The target was nicotinate-nucleotide adenylyltransferase from a Chloroflexota bacterium, an enzyme of NAD biosynthesis. Its site combined helices and loops, with a hydrophobic patch accompanied by exposed backbone and charged side chains.

Target sequence: MKPEYGMVHGRFQPFHNGHLEYLRAARELCDTLIVGITNPDPTLIVEEPTSEHRHLPESNPYTYFQRLLMVREVLRDEGAPDECSIIIPFPINSPERWRYYIPPNAIHYVRVFSDWEQSKVDRLREHGYAVEVLHPGIEKEIEASEVRRRMASGEDWQ

Starting design, a minibinder of 65 residues: MRSRFNFKRLYLLSPNNKFIVVDLIDNVRQVSADVTVTVTRDGDTLKVTIEADGETLTFTIDDDD

Nothing was measured experimentally; all structures and effects on binding were computational predictions.

In the starting model, binder Arg9 and Tyr11 in the first strand paired backbone to backbone with target Asn17 and Phe15. Binder Leu12, Leu13, Leu57, Phe59 and Ile61 covered a patch that included target Pro14, Pro61, Tyr62 and Met70. The binder's second strand lay against the target's helical surface from Gln66 to Val74, and its acidic tail reached target Arg11, His53 and Arg54. Each round altered the baseline, meaning the best design up to that point.

Round 1 introduced F19H, which was predicted to leave binding about the same. Binder Phe19, in the second strand, had rested against target Glu73 and Val74. Histidine stayed against Glu73 but touched target Leu69 in place of Val74. A smaller, more polar ring apparently served about as well beside this partly charged surface. The starting design remained the baseline.

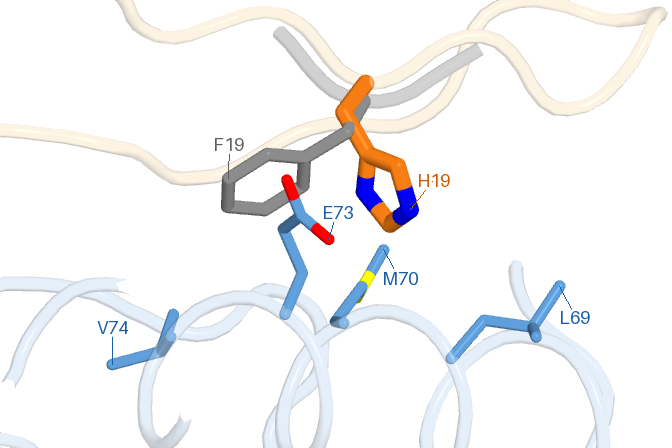
F19H is shown near target Leu69, Met70, Glu73 and Val74, with the old side chain in gray, the new one in orange and target residues in blue. These views use one predicted model apiece and draw its polar contacts as dashes; the text goes by what most predictions agree on, which may be fewer bonds.

In round 2, R9V was expected to have little effect on affinity. Binder Arg9 had hydrogen-bonded to target Asn17 through its backbone, and valine preserved that bonding while also packing against the same residue. The binder shifted, so that its own Asn17 lost a hydrogen bond to target Gln66 and its Asp64 stopped packing against target Arg54. Gains and losses may have balanced, and the change was not kept.

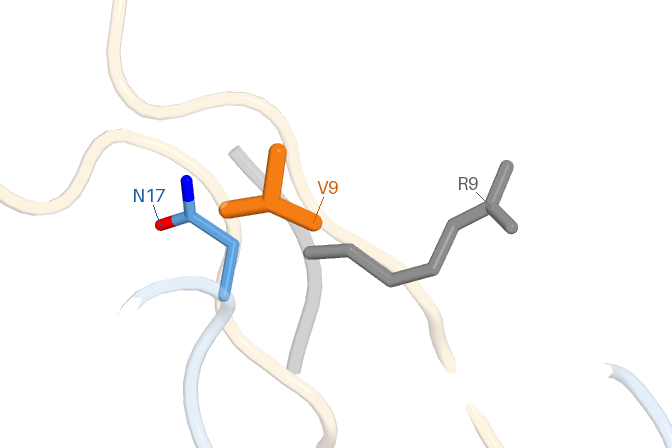
R9V is shown beside target Asn17.

Round 3 tested D26G, and the variant was predicted to bind better. Position 26 lay in a binder loop, where neither aspartate nor glycine made lasting contact with the target. The pose moved, however, and the backbone of binder Asp64 gained a hydrogen bond to target Arg54. Glycine allows backbone angles that other residues disfavor, so it may have eased the loop, but the contacts did not establish a cause. D26G entered the baseline.

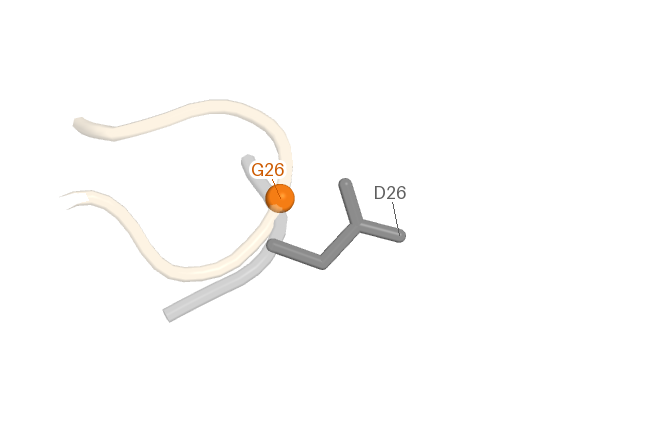
D26G is shown with no target residue close enough to draw.

The combination R2K/R9E/N17A in round 4 was predicted to impair binding severely. The variant could not be placed reliably on the target, so its contacts were unknown. In the baseline, binder Arg2 had no regular partner, Arg9 bonded through its backbone to target Asn17, and binder Asn17 hydrogen-bonded to target Gln66 while lying against Leu69. Alanine removed that side-chain amide, and glutamate reversed a charge at the interface. Either could have done harm, but their effects were not separated, and the set was discarded.

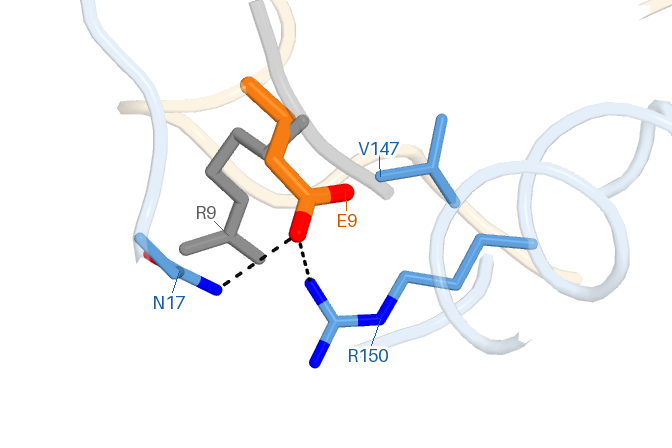
R9E is shown with target Asn17, Val147 and Arg150.

In round 5, L13S was expected to reduce affinity greatly. Binder Leu13, in the first strand, had nestled against target Tyr62, Gln66 and Met70. Serine kept the backbone hydrogen bond and packing with Tyr62 but no longer reached Gln66 or Met70. As the pose moved, binder Asn17 also left target Leu69, and binder Thr60 lost a side-chain hydrogen bond to the backbone of target Glu58. The likely reason was that a short, polar side chain could not fill the space that leucine had occupied. Leucine stayed.

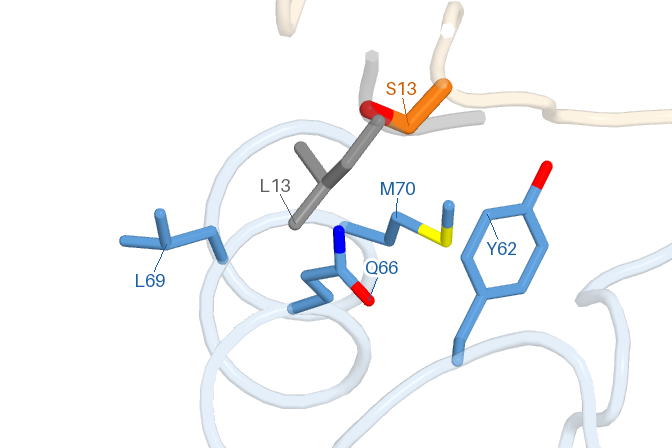
L13S is shown among target Tyr62, Gln66, Leu69 and Met70.

Round 6 combined R9A/L57G/T60R and gave a design predicted to bind far worse. No dependable model of the complex emerged. Previously, binder Arg9 had paired with target Asn17, while Leu57 and Thr60 in the sixth strand had packed against target Tyr62 and bonded to target Glu58, respectively. Glycine removed a hydrophobic side chain and generally destabilizes strands, making it a plausible suspect, although the other changes could have contributed. None was retained.

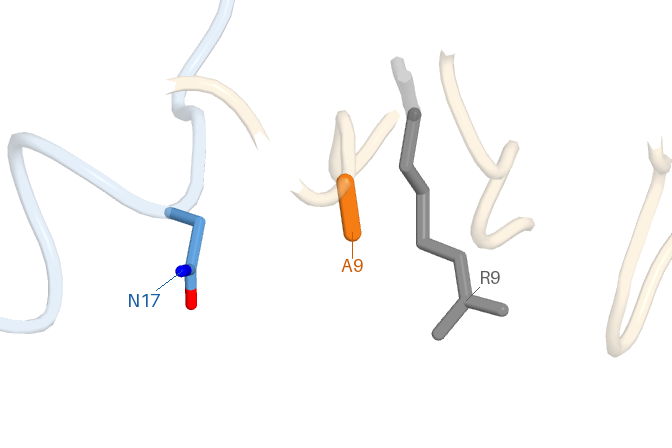
R9A is shown next to target Asn17.

F19Y/I50Q/L57K, in round 7, was predicted to impair binding. Binder Tyr19 kept the contacts with target Glu73 and Val74 and added packing and a hydrogen bond with Asp77. Binder position 50, in the fifth strand, only grazed target Tyr62 before and after. Binder Lys57 gave up leucine's contact with Tyr62, instead lying against target Pro61 and bonding to its backbone.

The binder also moved, and its Leu13 stopped packing against target Tyr62. In its tail, backbone hydrogen bonds rearranged and the salt bridge to target Arg11 passed from Asp65 to Asp64. Poorer coverage of target Tyr62 may have outweighed the new polar contacts, though no single change could be blamed. The baseline stood.

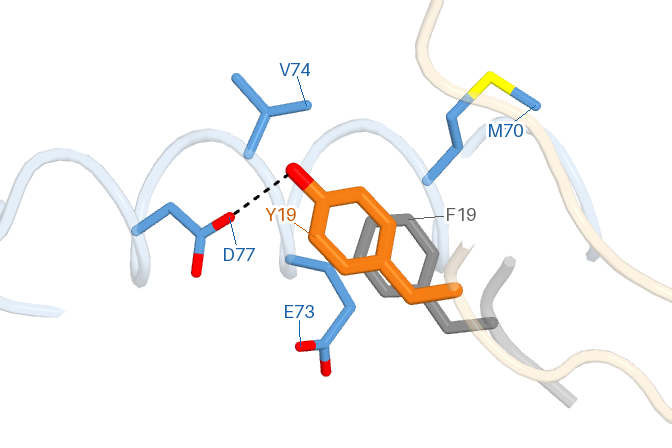
F19Y is shown with target Met70, Glu73, Val74 and Asp77.

Round 8 made the single change L12Y, which was expected to reduce affinity sharply. Binder Leu12 had sat against target Pro14, between first-strand residues whose backbones bonded to the target. With tyrosine there, the binder had no well-defined placement. The larger ring and its hydroxyl may not have fitted this nonpolar spot, though there were no new contacts from which to check that. Leucine was retained.

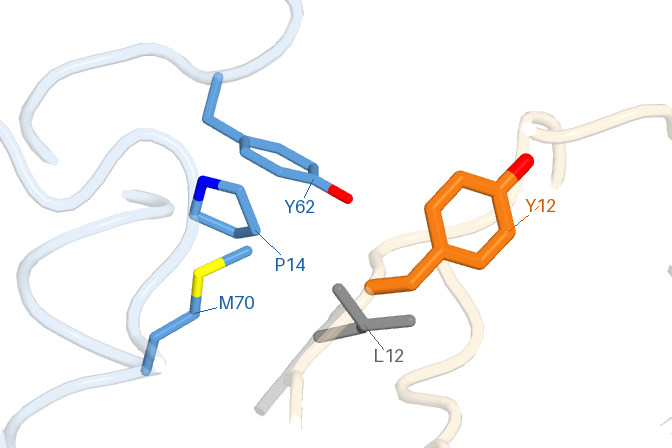
L12Y is shown near target Pro14, Tyr62 and Met70.

With L57M in round 9, the design was predicted to bind about as well as the baseline. Methionine preserved leucine's packing against target Tyr62 and extended to target Pro61. This suggested that another flexible hydrophobic side chain could do the same job in the sixth strand. The added contact brought no evident benefit, and the change was not adopted.

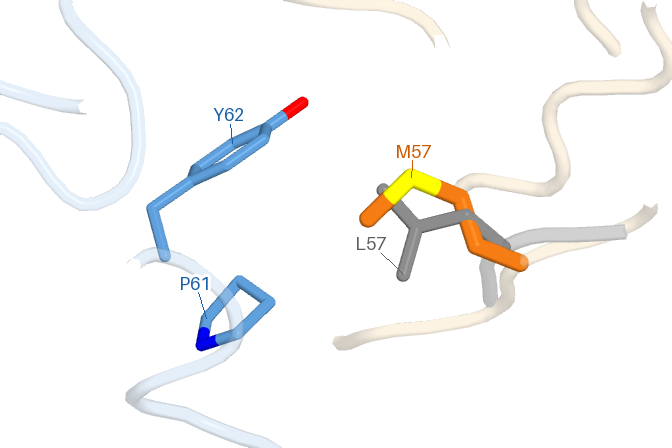
L57M is shown with target Pro61 and Tyr62, with the old binder laid onto the new pose.

In round 10, L10P was predicted to make binding much worse. Binder Leu10 had only brushed target Pro14, Phe15 and His16, yet the proline variant yielded no trustworthy pose. The position lay between binder Arg9 and Tyr11, both paired with the target's backbone. Proline lacks an amide hydrogen and restricts backbone geometry, so it probably distorted the strand that carried this pairing. It was rejected.

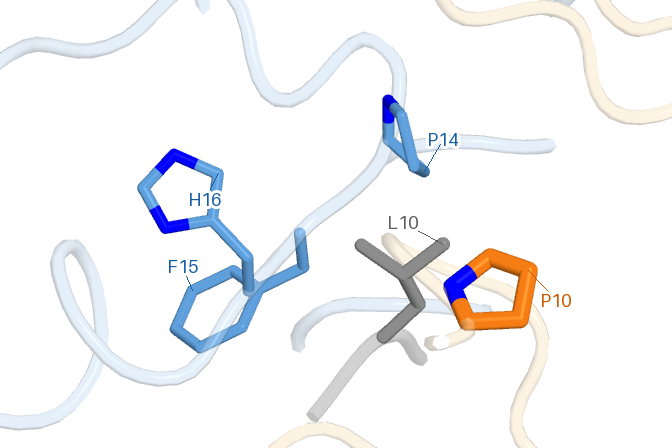
L10P is shown near target Pro14, Phe15 and His16, with the variant laid onto the earlier design's pose.

Round 11 brought Q30E, with essentially no change in expected affinity. Neither residue at this third-strand position engaged the target consistently. The pose shifted, giving binder Arg4 a salt bridge to target Glu117 and binder Phe5 a contact with target His16, while binder Asp64 lost its backbone hydrogen bond to target Arg54. These exchanges at the binder's ends apparently amounted to little, and the baseline was unchanged.

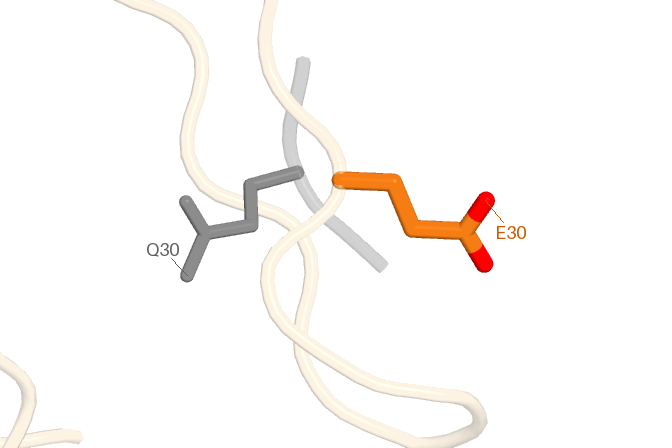
Q30E is shown without target residues, none being close enough to draw.

R2E/V31E/D62H in round 12 was predicted to be roughly neutral for binding. Binder positions 2 and 31 had no persistent target contacts in either form, and His62 in the sixth strand packed against target His53 as aspartate had. In a shifted pose, binder Phe5 met target His16 and Gly18. Meanwhile, binder Thr60 lost its side-chain bond to target Glu58, and binder Asp64 lost its salt bridge to target Arg54. The effects may have cancelled, and the set was not carried forward.

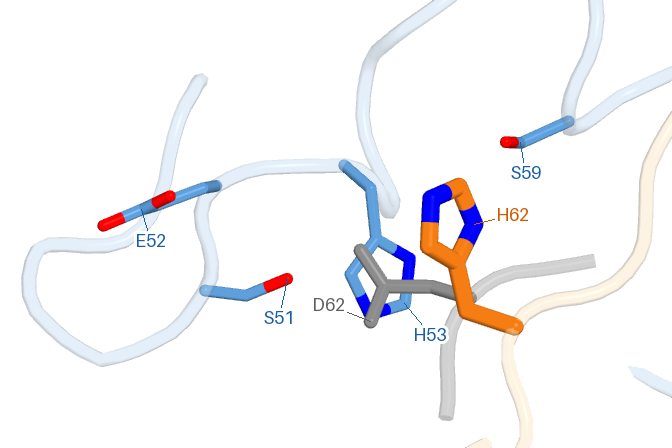
D62H is shown with target Ser51, Glu52, His53 and Ser59.

Round 13 combined K8N/T40I/D62H, which was expected to enhance affinity. In the loop before the first strand, binder Lys8 had bonded to target Asn17 only through its backbone; asparagine kept that bond and added one from its side chain. Binder Arg9 and Tyr11 also gained packing against target Asn17. Binder His62 hydrogen-bonded to target His53 as well as lying against it, while position 40, in the fourth strand, remained out of steady contact. Binder Thr60 lost its side-chain bond to target Glu58.

A closer fit around target Asn17 was a plausible explanation, since amides can both donate and accept hydrogen bonds and the earlier set containing D62H had been neutral. No change was isolated, however, so the credit belonged to the group. All three joined D26G in the baseline.

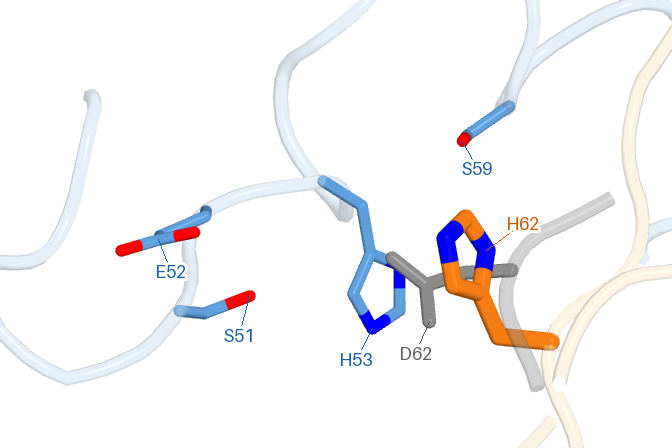
D62H is shown alongside target Ser51, Glu52, His53 and Ser59.

In round 14, S32E/A33D/T36I left predicted binding about where it was. Binder positions 32 and 33 lay in a loop and position 36 in the fourth strand, and none held a target contact before or after. The added negative charge and hydrophobic bulk seemed to be tolerated away from the interface, but were not kept.

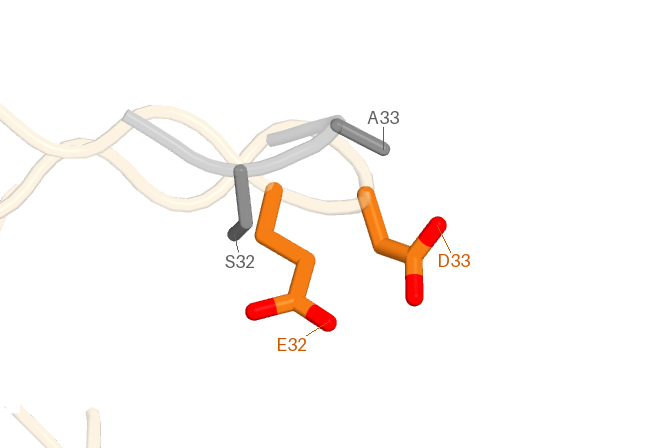
S32E and A33D are shown with no target residue near enough to include.

T60S, in round 15, was expected neither to enhance nor to reduce affinity appreciably. Serine maintained threonine's backbone pairing with target Glu58, and elsewhere binder Asn6 came against target Lys140. Because the pairing used main-chain atoms, threonine's methyl group was probably dispensable. The baseline kept Thr60.

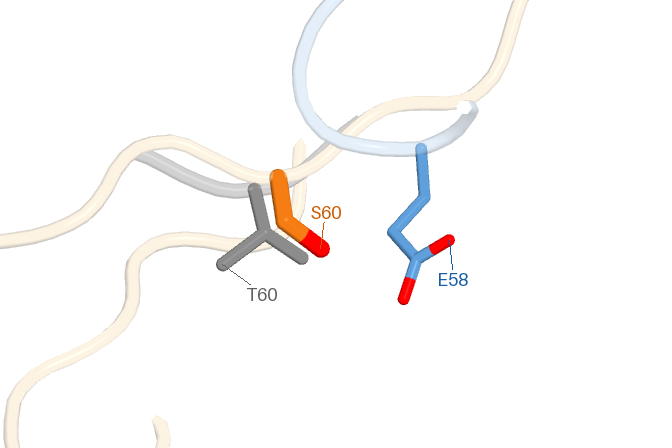
T60S is shown beside target Glu58.

Round 16 tested M1Q, and the variant was predicted to bind much as before. The binder's first residue had no stable target partner as either methionine or glutamine. Binder Thr60 regained its side-chain hydrogen bond to the backbone of target Glu58, without evident advantage, and methionine stayed.

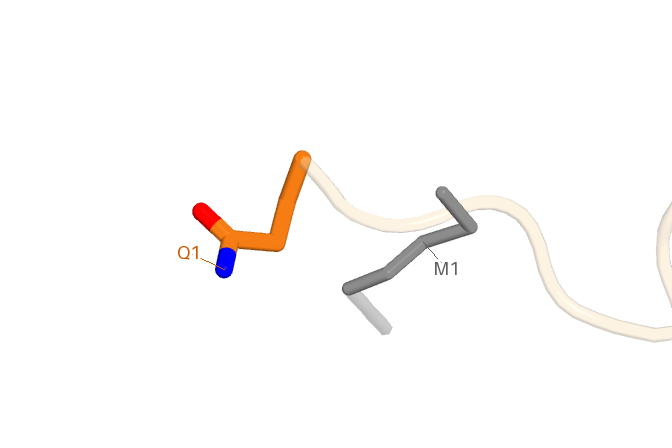
M1Q is shown with the old binder laid onto the new pose and no target residue close enough to draw.

In round 17, R41E had no clear effect on predicted affinity. It reversed a charge in the binder's fourth strand, where neither side chain made sustained contact with the target. The side-chain bond from binder Thr60 to target Glu58 appeared here too, again suggesting that it counted for little alone. The change was left out.

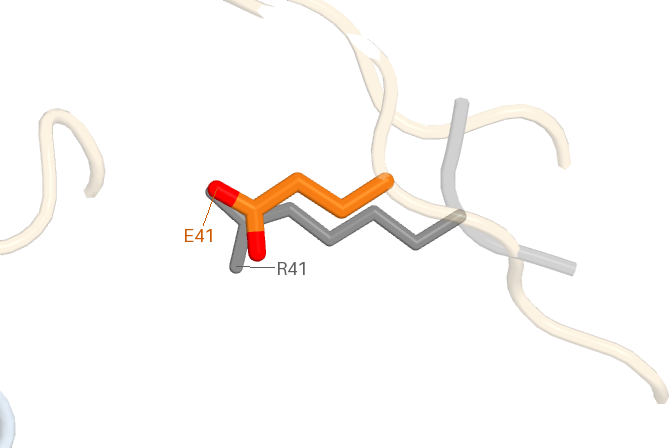
R41E is shown with no target residue within drawing range.

R9Q, in round 18, was predicted to impair binding. Glutamine kept arginine's backbone hydrogen bonds and packing with target Asn17, but the pose moved. Binder Asn17 lost its contacts with target Gln66 and Leu69, while binder Phe19 reached target Met70 and binder Thr60 recovered its side-chain bond to target Glu58. The looser hold on the helix may have mattered. Yet valine had also cost the Gln66 bond in an earlier baseline without a penalty, so the contacts explained this only in part. Arginine remained.

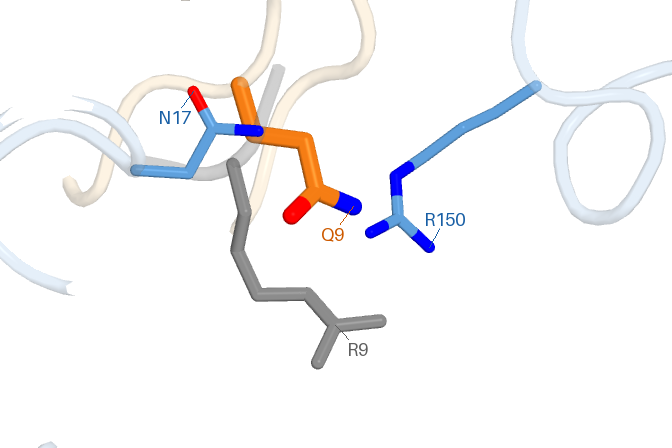
R9Q is shown with target Asn17 and Arg150.

Round 19 introduced R4Q, which was expected to leave affinity largely unaltered. Binder Arg4, in the opening loop, had only skimmed target Arg149, and glutamine made no regular contact. Removing a positive charge near another might have relieved repulsion, but the encounter was probably too marginal to matter. The baseline was retained.

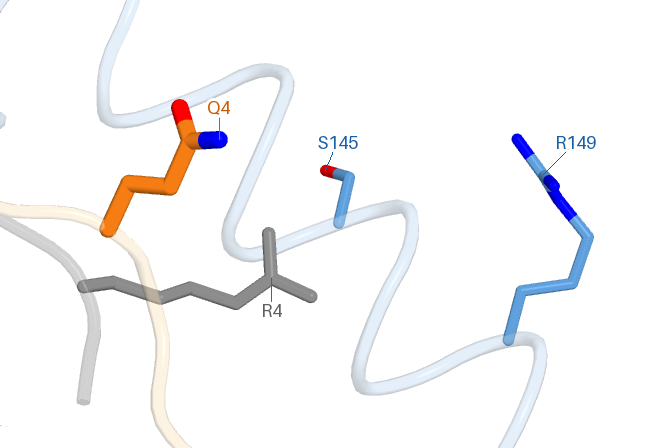
R4Q is shown near target Ser145 and Arg149.

The best design overall came from round 13. It carried K8N/D26G/T40I/D62H, had a confidently modelled interface and was predicted to bind better than the starting design.

Final sequence: MRSRFNFNRLYLLSPNNKFIVVDLIGNVRQVSADVTVTVIRDGDTLKVTIEADGETLTFTIHDDD

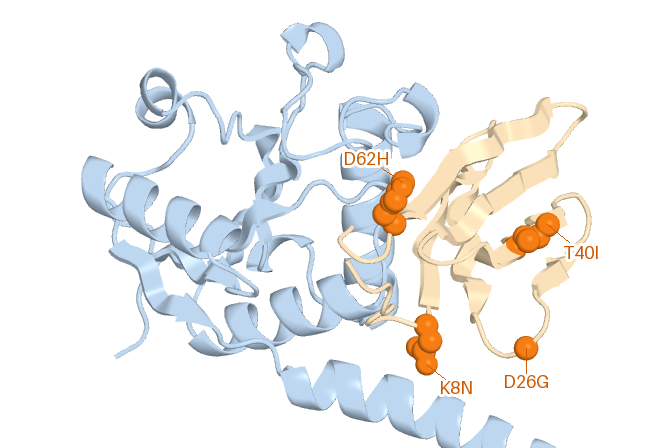
The whole final complex is shown with the target in pale blue, the binder in pale orange and the side chains that differ from the start as orange spheres.

Taken together, the predictions favored an intact first strand paired with target Phe15 and Asn17, and well-fitted hydrophobic side chains over target Pro14, Tyr62 and Met70. The clearest preferences were for leucine at binder positions 12 and 13. Leucine or methionine served at binder position 57, phenylalanine or histidine at 19, and threonine or serine at 60, where the backbone paired with target Glu58. Binder Tyr11, Phe59 and Ile61 supplied further packing, and Asp64 and Asp65 formed salt bridges with target Arg54 and Arg11, although none of these binder residues was varied.

Around that core, the predictions favored glycine at binder position 26 and, as a group, Asn8, Ile40 and His62, with the polar pair hydrogen-bonding to target Asn17 and His53. They disfavored proline at binder position 10, tyrosine at 12, serine at 13 and, less strongly, glutamine at 9. Combinations that removed the hydrophobic side chain at binder position 57 or the amide at binder position 17 also fared poorly. Extra contacts alone did not reliably improve predicted binding, and both improvements left the backbone pairing and hydrophobic cover in place.